An exposed strand edge poses a mixed chemical problem: a binder has to satisfy its backbone hydrogen bonds while covering the greasy side chains nearby and accommodating the charged ones among them. This site, on a HAD family hydrolase from Actinomycetes, offered such an edge, flanked by a helix, a sheet face and polar loops. The structures and binding effects described here are plausible, but all were computed and none measured.

Target sequence: MIADRDSDGILTMMMHNNPDKGSPLRGKAMFDEVMGHFGDRVQGIQGIWVCGDNLGGFNEAVRGGASLVSAAKGTWTGRQAARYGLTRARIDEAVPRLDGDFQQVLAAFRR

Starting binder, 85 residues: SFELFLRYLVPADPNSELVFVFEGQVFPVKKTIENMRTLYRGMELLEEIPEVREKGREILRTAPPEEKLEKLMELFREEIKKADQ

The predicted pose of the binder on its target:
């Protein structure tokens, strides 16, 4: 995983691997390690979803009739963010495929 | 994509903190275009190639803590060269 915290306290996260696939790192423990590294200065999280469980879960929820915001909250990153009180979701970008699914999603999670 | 990664991680904030996370360990990285490119491609290789992943794990087991990141970055640069041939 690559993560960057900016001067406003926004943590942007990018993962190629699904936390639940390929290498079963304890994804929750990994998230807690990252949050512990940055401490109390995290004011929000942005996820960049181009593949993996977050994108797949997002697309599945939208196909099932969820709003984009509800779909983002239900993702792995959305659930981890909620454990830290970052329960308000916003979709900053959603790039569609021809098949109706999204190929790229940028989601933000704030208090 | 690498372009999306750059768009959202290369804002002109010289005080931001970039980290690489591998096998539950967090490594602060100097935020440069070259380092971000190496990490992005290195993550792809770690996912795609079990041998690269095992080499990365061996670095974590054997290298002194202060040398782990540079050895991982050297591994990625070497493996990127191989993959691009």
């Amino acid at each position: 995983m690559i993560a960057d915290r900016d001067s406003d306290g926004i943590l942007t996260m990018m993962m190629h691997n699904n936390p639940d696939k390929g290498s079963p790192l304890r994804g929750k423990a990994m998230f807690d390690e990252v949050m512990g590294h940055f401490g109390d200065r995290v004011q929000g999280i942005q996820g960049i979803w181009v593949c993996g469980d977050n994108l797949g879960g997002f697309n599945e929820a939208v196909r099932g009739g969820a709003s984009l915001v509800s779909a983002a909250k239900g993702t792995w990153t959305g659930r981890q963010a909620a454990r830290y009180g970052l329960t308000r979701a916003r979709i900053d970008e959603a790039v569609p495929r021809l098949d109706g699914d999204f190929q790229q999603v940028l989601a933000a999670f704030r208090r | 994509s690498f372009e999306l990664f750059l768009r959202y991680l290369v804002p002109a904030d010289p005080n931001s903190e970039l980290v690489f996370v591998f096998e539950g360990q967090v490594f602060p990285v100097k935020k440069t275009i070259e380092n971000m490119r190496t990490l992005y491609r290195g993550m792809e290789l770690l996912e795609e190639i079990p041998e690269v992943r095992e080499k990365g794990r061996e670095i974590l087991r054997t290298a002194p803590p202060e040398e782990k990141l540079e050895k991982l970055m050297e591994l990625f640069r070497e493996e990127i060269k191989k993959a691009d041939q």

In the starting model, binder Glu17, Val19 and Val21 paired through their backbones with target Arg5, Ala3 and Met1. The binder's first helix lay across the target's sheet, and its second reached toward target Met14 and His16. Each variant was compared with its parent, the best design up to that point.

D13E was predicted to weaken binding greatly. Binder Asp13, in the loop before the paired strand, had hydrogen-bonded to both the backbone and the side chain of target Ser7. Glutamate kept only the side-chain bond. With the charge unchanged, the likely fault was the extra methylene, which carried the carboxylate out of position.

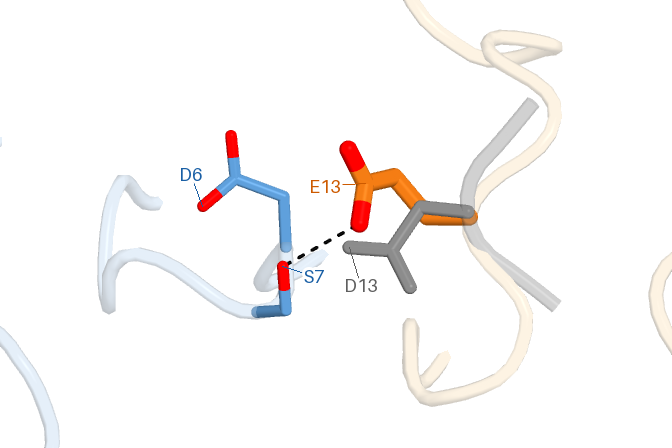
D13E near target Asp6 and Ser7, with the old side chain gray, the new one orange and target residues blue. In every panel, a dashed line is a polar contact in that particular model; some don't hold up in repeat predictions, and the text doesn't count them.

L9V+E17P+Y40E ranked far worse than the starting design and gave no reliable complex. Binder Leu9 had rested on target Asp4 and Thr12, and binder Tyr40 on target Met14. Proline lacks an amide hydrogen, so it may have disrupted the pairing with target Arg5, though the smaller valine and charged glutamate could also have contributed.

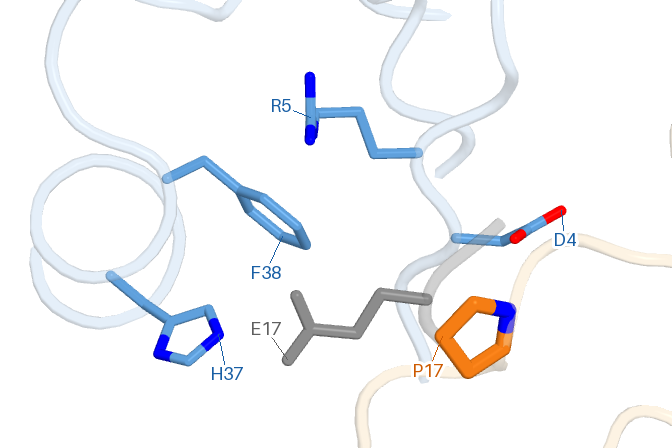
E17P beside target Asp4, Arg5, His37 and Phe38.

E17P+Y40G+E47D also ranked far worse, with no dependable placement. Besides repeating the proline, it stripped away the ring that covered target Met14 and shortened the acid lying against target His16 and Asn17. Glycine may also have destabilized the second helix.

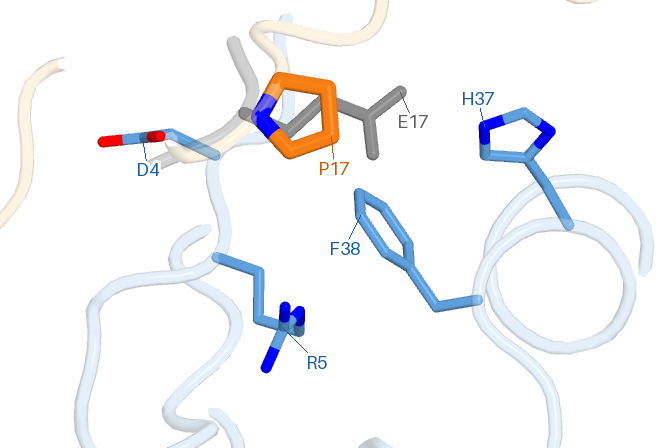
E17P with target Asp4, Arg5, His37 and Phe38 around it.

E3P+L4F+L18M was predicted to strengthen binding and became the parent. In the first helix, Leu4 had touched target Ile48 and Gln104; phenylalanine extended this to Val50 and Val105, as a broad ring might on a largely nonpolar sheet face. Binder Met18, on the paired strand, settled against target Ile2 and Asp4, which leucine had only grazed. Position 3 made no lasting contact before or after. Elsewhere, binder Glu47 gained a hydrogen bond to target Ser23, and binder Arg53 reached target Pro24.

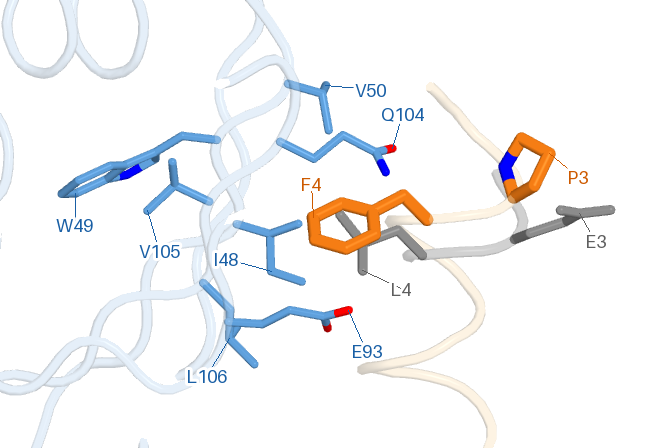
L4F and E3P by the target surface that includes Ile48, Val50, Gln104 and Val105.

With E17Y+F20W+M43S, predicted binding diminished sharply, and the binder could not be placed with confidence. In the parent, Glu17 formed a salt bridge with target Arg41, which tyrosine cannot make. Serine was probably too small to replace binder Met43 against target Met1, Ile2, Met14 and His16, while tryptophan added bulk at a strand position that had hardly met the target.

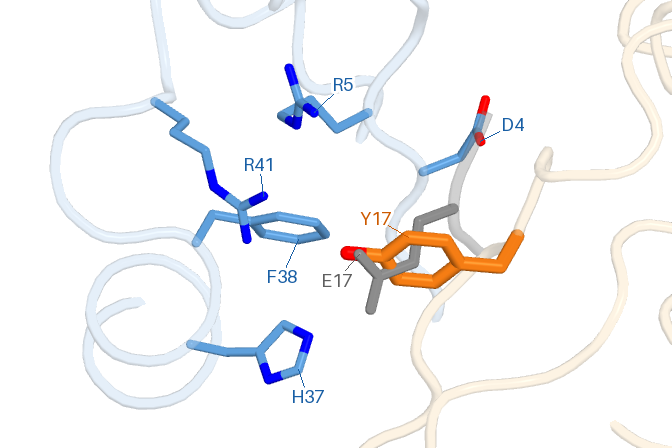
E17Y among target Asp4, Arg5, His37, Phe38 and Arg41.

F4Y+E17W+Y40S ranked far below the parent and yielded no trustworthy structure. It added a hydroxyl to the ring on target Ile48 and Val50, removed the acid facing target Arg41, and took an aromatic side chain away from target Met14 and His16. Any of these could have mattered.

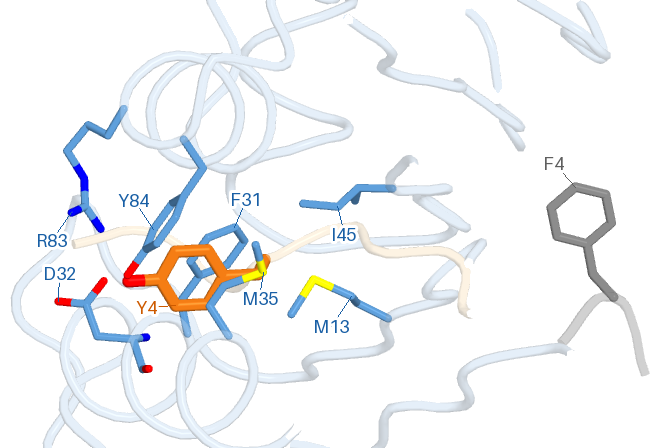
F4Y with the variant laid onto the earlier design's pose, showing target residues including Met13, Phe31, Asp32 and Tyr84.

R7E+D13N+E47V was predicted to weaken binding severely, leaving the docking uncertain. Binder Arg7 had formed a salt bridge with target Glu93, so glutamate would presumably be repelled there. Asparagine removed the charge from the group holding target Ser7, and valine could not reproduce the hydrogen bond from binder Glu47 to target Ser23.

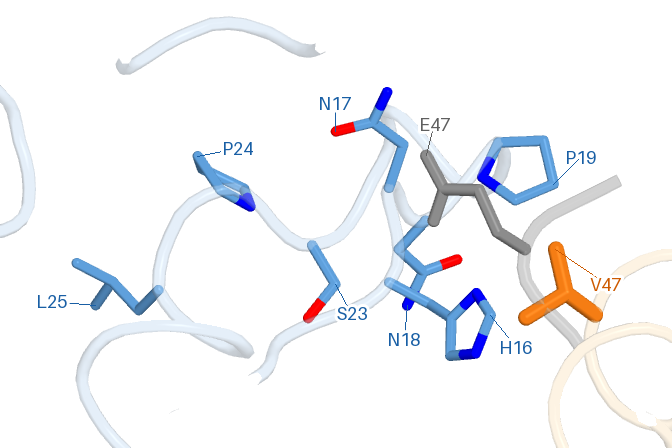
E47V near the target loop, including His16, Asn17, Ser23 and Pro24.

L9K+E44K+E47I ranked far worse. Binder Lys9 hydrogen-bonded to target Thr12 but gave up leucine's packing against Asp4. Binder Lys44 still touched target His16, and binder Ile47 met that histidine in place of Asn17 and Ser23. Binder Tyr8 also lost its contacts with target Ile48 and Glu93, suggesting that the first helix sat less well. A new salt bridge from binder Glu17 to target Arg5 evidently did not compensate.

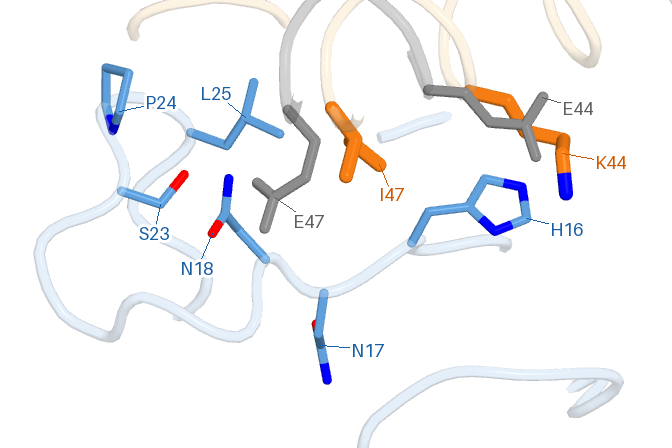
E47I and E44K beside target His16, Asn17, Asn18, Ser23, Pro24 and Leu25.

L9Y+V26N+R53N was predicted to diminish binding. On the second strand, Asn26 kept valine's contact with target His37 and added a hydrogen bond to Glu33. However, binder Tyr9 only brushed target Asp4 and left Thr12, and Asn53 in the third helix lost arginine's reach to target Pro24 and Leu25. The lost packing may have outweighed the polar gain.

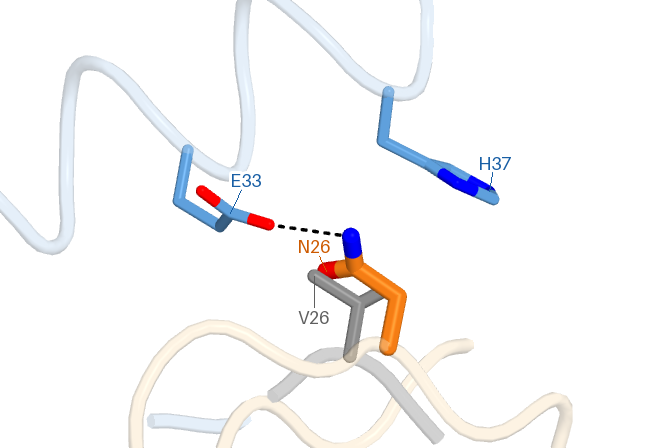
V26N facing target Glu33 and His37.

F5M+M36D+R57L likewise ranked worse. Phe5, in the first helix, had covered target Ile2 and Met14, whereas methionine found no stable contact. Binder positions 36 and 57 lost their marginal contacts with target Ile2 and Pro24, respectively. Binder Leu9 also came away from target Asp4 and Thr12, so the ring may have helped seat the helix, although its effect was not isolated.

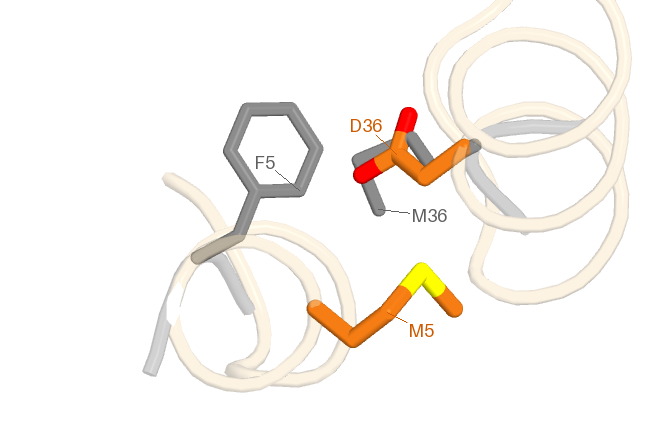
F5M and M36D with the old binder laid onto the new pose, where no target residue is close enough to be drawn.

For F4L+E17Y+E44H, the prediction was much weaker binding. Returning binder position 4 to leucine gave up target Val50 and Val105, and histidine at binder position 44 lost hold of target His16. Binder Tyr17 preserved the backbone pairing with target Arg5 and the contacts with His37 and Phe38, but lacked the salt bridge to Arg41. Intact pairing at that position was apparently not enough.

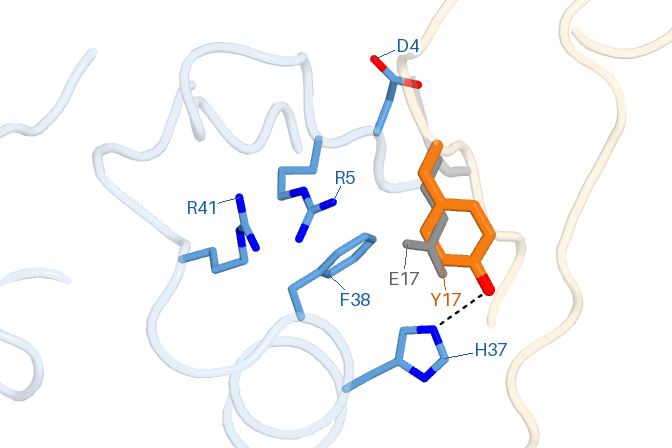
E17Y set against target Asp4, Arg5, His37, Phe38 and Arg41.

E17Y+Q25R+E47Y ranked far worse, and no credible complex emerged. Binder Gln25 had made no persistent contact, so suspicion fell on the acids facing target Arg41 and Ser23, both replaced by bulky, neutral rings. Their effects could not be separated.

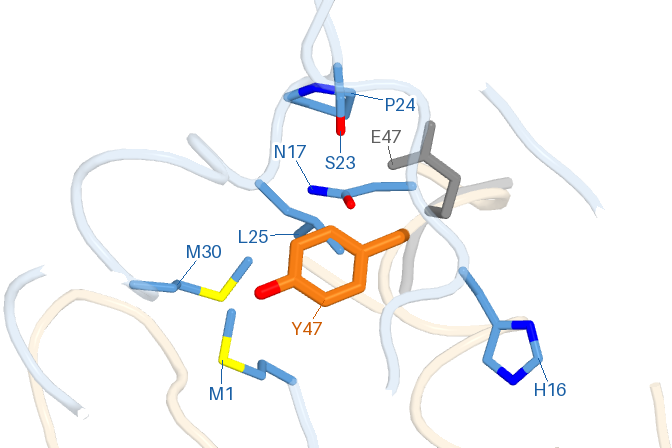
E47Y with the variant laid onto the earlier design's pose, near target His16, Asn17, Ser23, Pro24 and Leu25.

L39V on its own was predicted to weaken binding. Valine still touched target Ile2 from the second helix, but binder Met43 lost target Met1, binder Val21 lost target Val34, and binder Glu47 lost its bond to target Ser23. The shorter, beta-branched side chain may have supported the helix less well against the target.

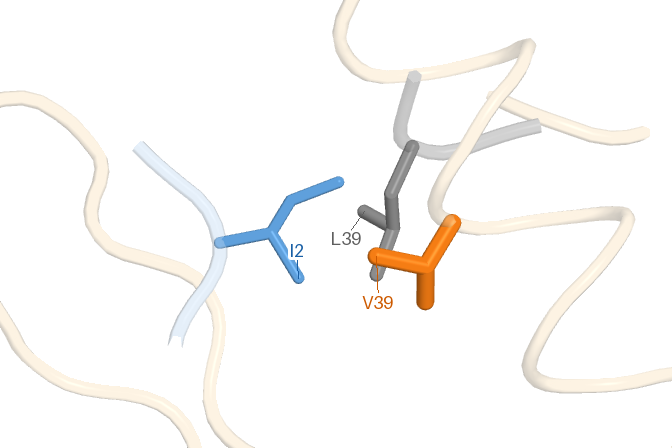
L39V next to target Ile2.

The reversion M18L ranked worse. Methionine had packed against target Ile2 and Asp4, while leucine again merely skimmed them and Ala3. This isolated one substitution from the earlier E3P+L4F+L18M and supported a contribution from Met18, probably because its longer, unbranched chain fitted more closely along the target strand.

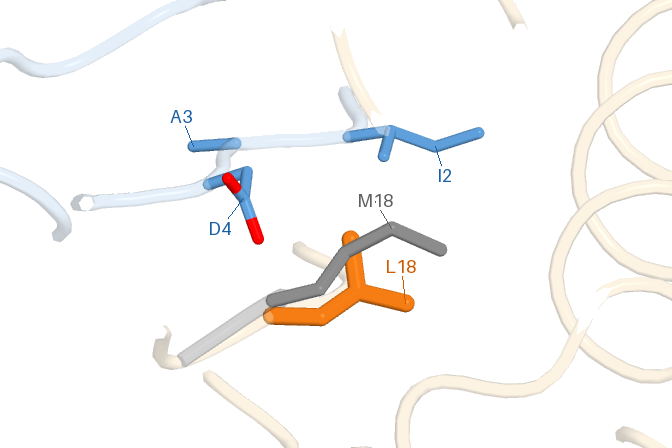
M18L alongside target Ile2, Ala3 and Asp4.

E44V was predicted to boost binding and was carried forward. Both side chains lay against target His16, so the contact at this second-helix position did not itself explain the gain. Nearby, binder Met43 reached target Met15, binder Glu47 touched target Asn18, and binder Glu48 hydrogen-bonded to target His16. A compact, uncharged residue may have let the helix settle against this loop, despite lost hydrogen bonds to target Ser23 and His37 and lost packing on Val34.

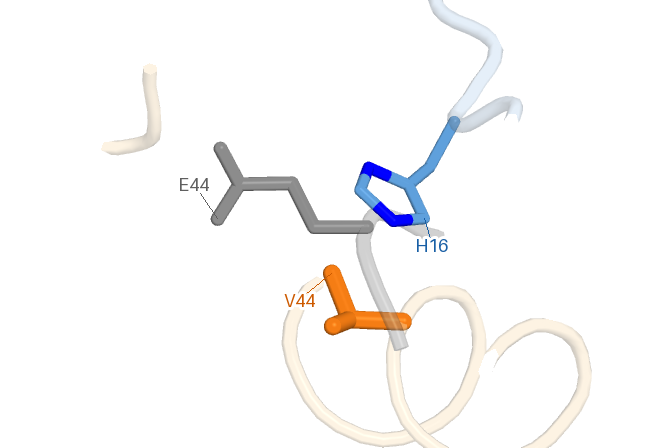
E44V against target His16.

Q25F+Y40W+P50K ranked better than that parent and replaced it. Binder Trp40 spanned target Met14 and Met15, where tyrosine had covered only Met14, and a large indole is well suited to methionine side chains. Binder positions 25 and 50 had no consistent target contact before or after, though they could have acted through the fold. Binder Phe22 also gained target Leu25, and binder Phe5 shifted from target Ile2 to Ile48. Tryptophan was a plausible contributor but was not tested alone.

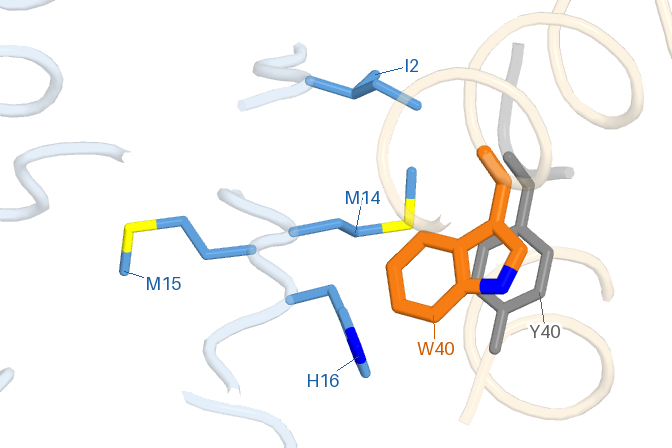
Y40W by target Ile2, Met14, Met15 and His16.

L9K+V19M+V44K was predicted to diminish binding drastically and produced no convincing arrangement. Lysines replaced binder Leu9, now against target Asp4, Thr12 and Met14, and binder Val44, against target His16. On the paired strand, Val19 had nestled among target Ala3, His37 and Phe38, a space that methionine may have overfilled.

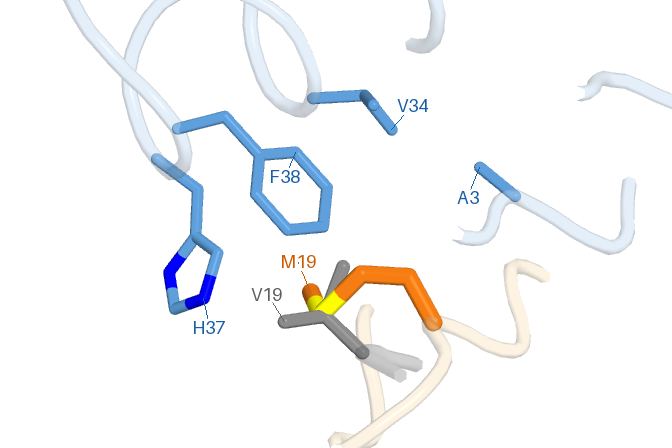
V19M amid target Ala3, Val34, His37 and Phe38.

I49N ranked worse, although neither residue at this binder loop position held a contact with the target. Binder Phe4 lost target Ile48 and Val50, and binder Tyr8 lost target Leu106, despite gains along the paired strand. The isoleucine may have supported the binder's own packing, but the contacts did not establish a cause.

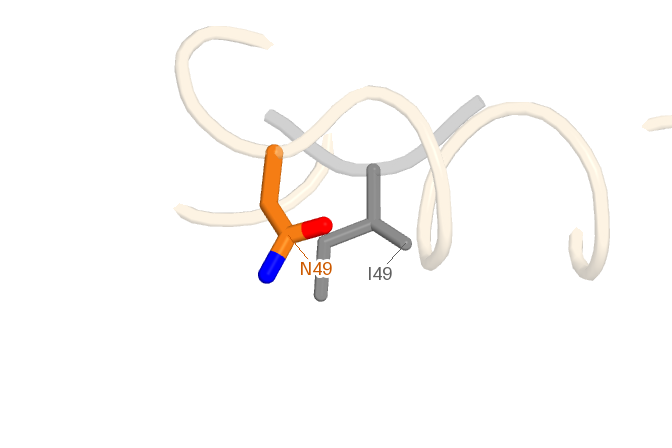
I49N, with no target residue near enough to be drawn.

F4H+G24I+E47K was predicted to weaken binding substantially. In the parent, Glu47 lay along the target loop and hydrogen-bonded to the backbones of Asn18 and Leu25. Lysine, which cannot accept such bonds, made only glancing contact with the loop. Binder His4 gained a hydrogen bond to target Gln104 but lost Ile48, and binder Ile24, like glycine, stayed peripheral to target Glu33. Losing the loop anchor seemed a likely cost, though it was not isolated.

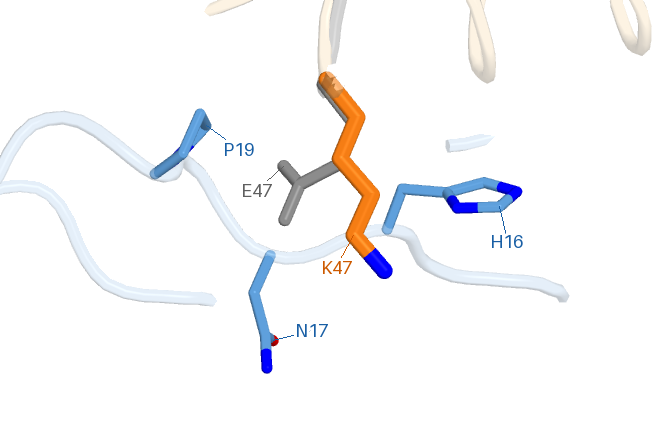
E47K with the old binder laid onto the new pose, near target His16, Asn17 and Pro19.

The best design overall carried E3P+L4F+L18M+Q25F+Y40W+E44V+P50K. It ranked far better than the start, and its interface was modelled with confidence.

Final binder: SFPFFLRYLVPADPNSEMVFVFEGFVFPVKKTIENMRTLWRGMVLLEEIKEVREKGREILRTAPPEEKLEKLMELFREEIKKADQ

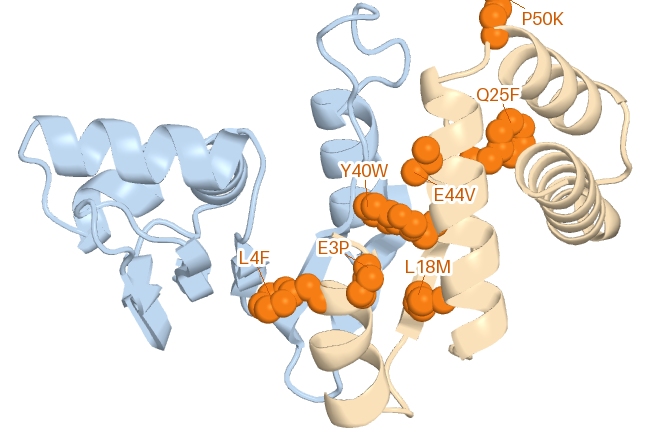
The whole final complex, with the target pale blue, the binder pale orange and side chains that differ from the start as orange spheres.

For this target, the predictions favored a binder strand paired through positions 17, 19 and 21 with target Arg5, Ala3 and Met1, with nonpolar packing on either side. Single substitutions supported binder Met18 and Leu39 against target Ile2, Val44 against target His16, the short acid Asp13 at target Ser7, and Ile49 away from the interface.

Combined substitutions suggested, less firmly, aromatic rings at binder positions 4 and 5 over target Ile48, Val50 and Met14, leucine at 9 by target Thr12, and tryptophan at 40 with methionine at 43 over target Met14 and Met15. They also favored glutamate at binder position 17, facing target Arg5 and Arg41, and at 47, accepting hydrogen bonds from the target loop; every variant that replaced either ranked far worse, though always alongside other changes. The predictions argued against proline in the paired strand, reversing the charge of these acids, and trading well-fitted nonpolar side chains for small or polar ones, even where a new hydrogen bond appeared.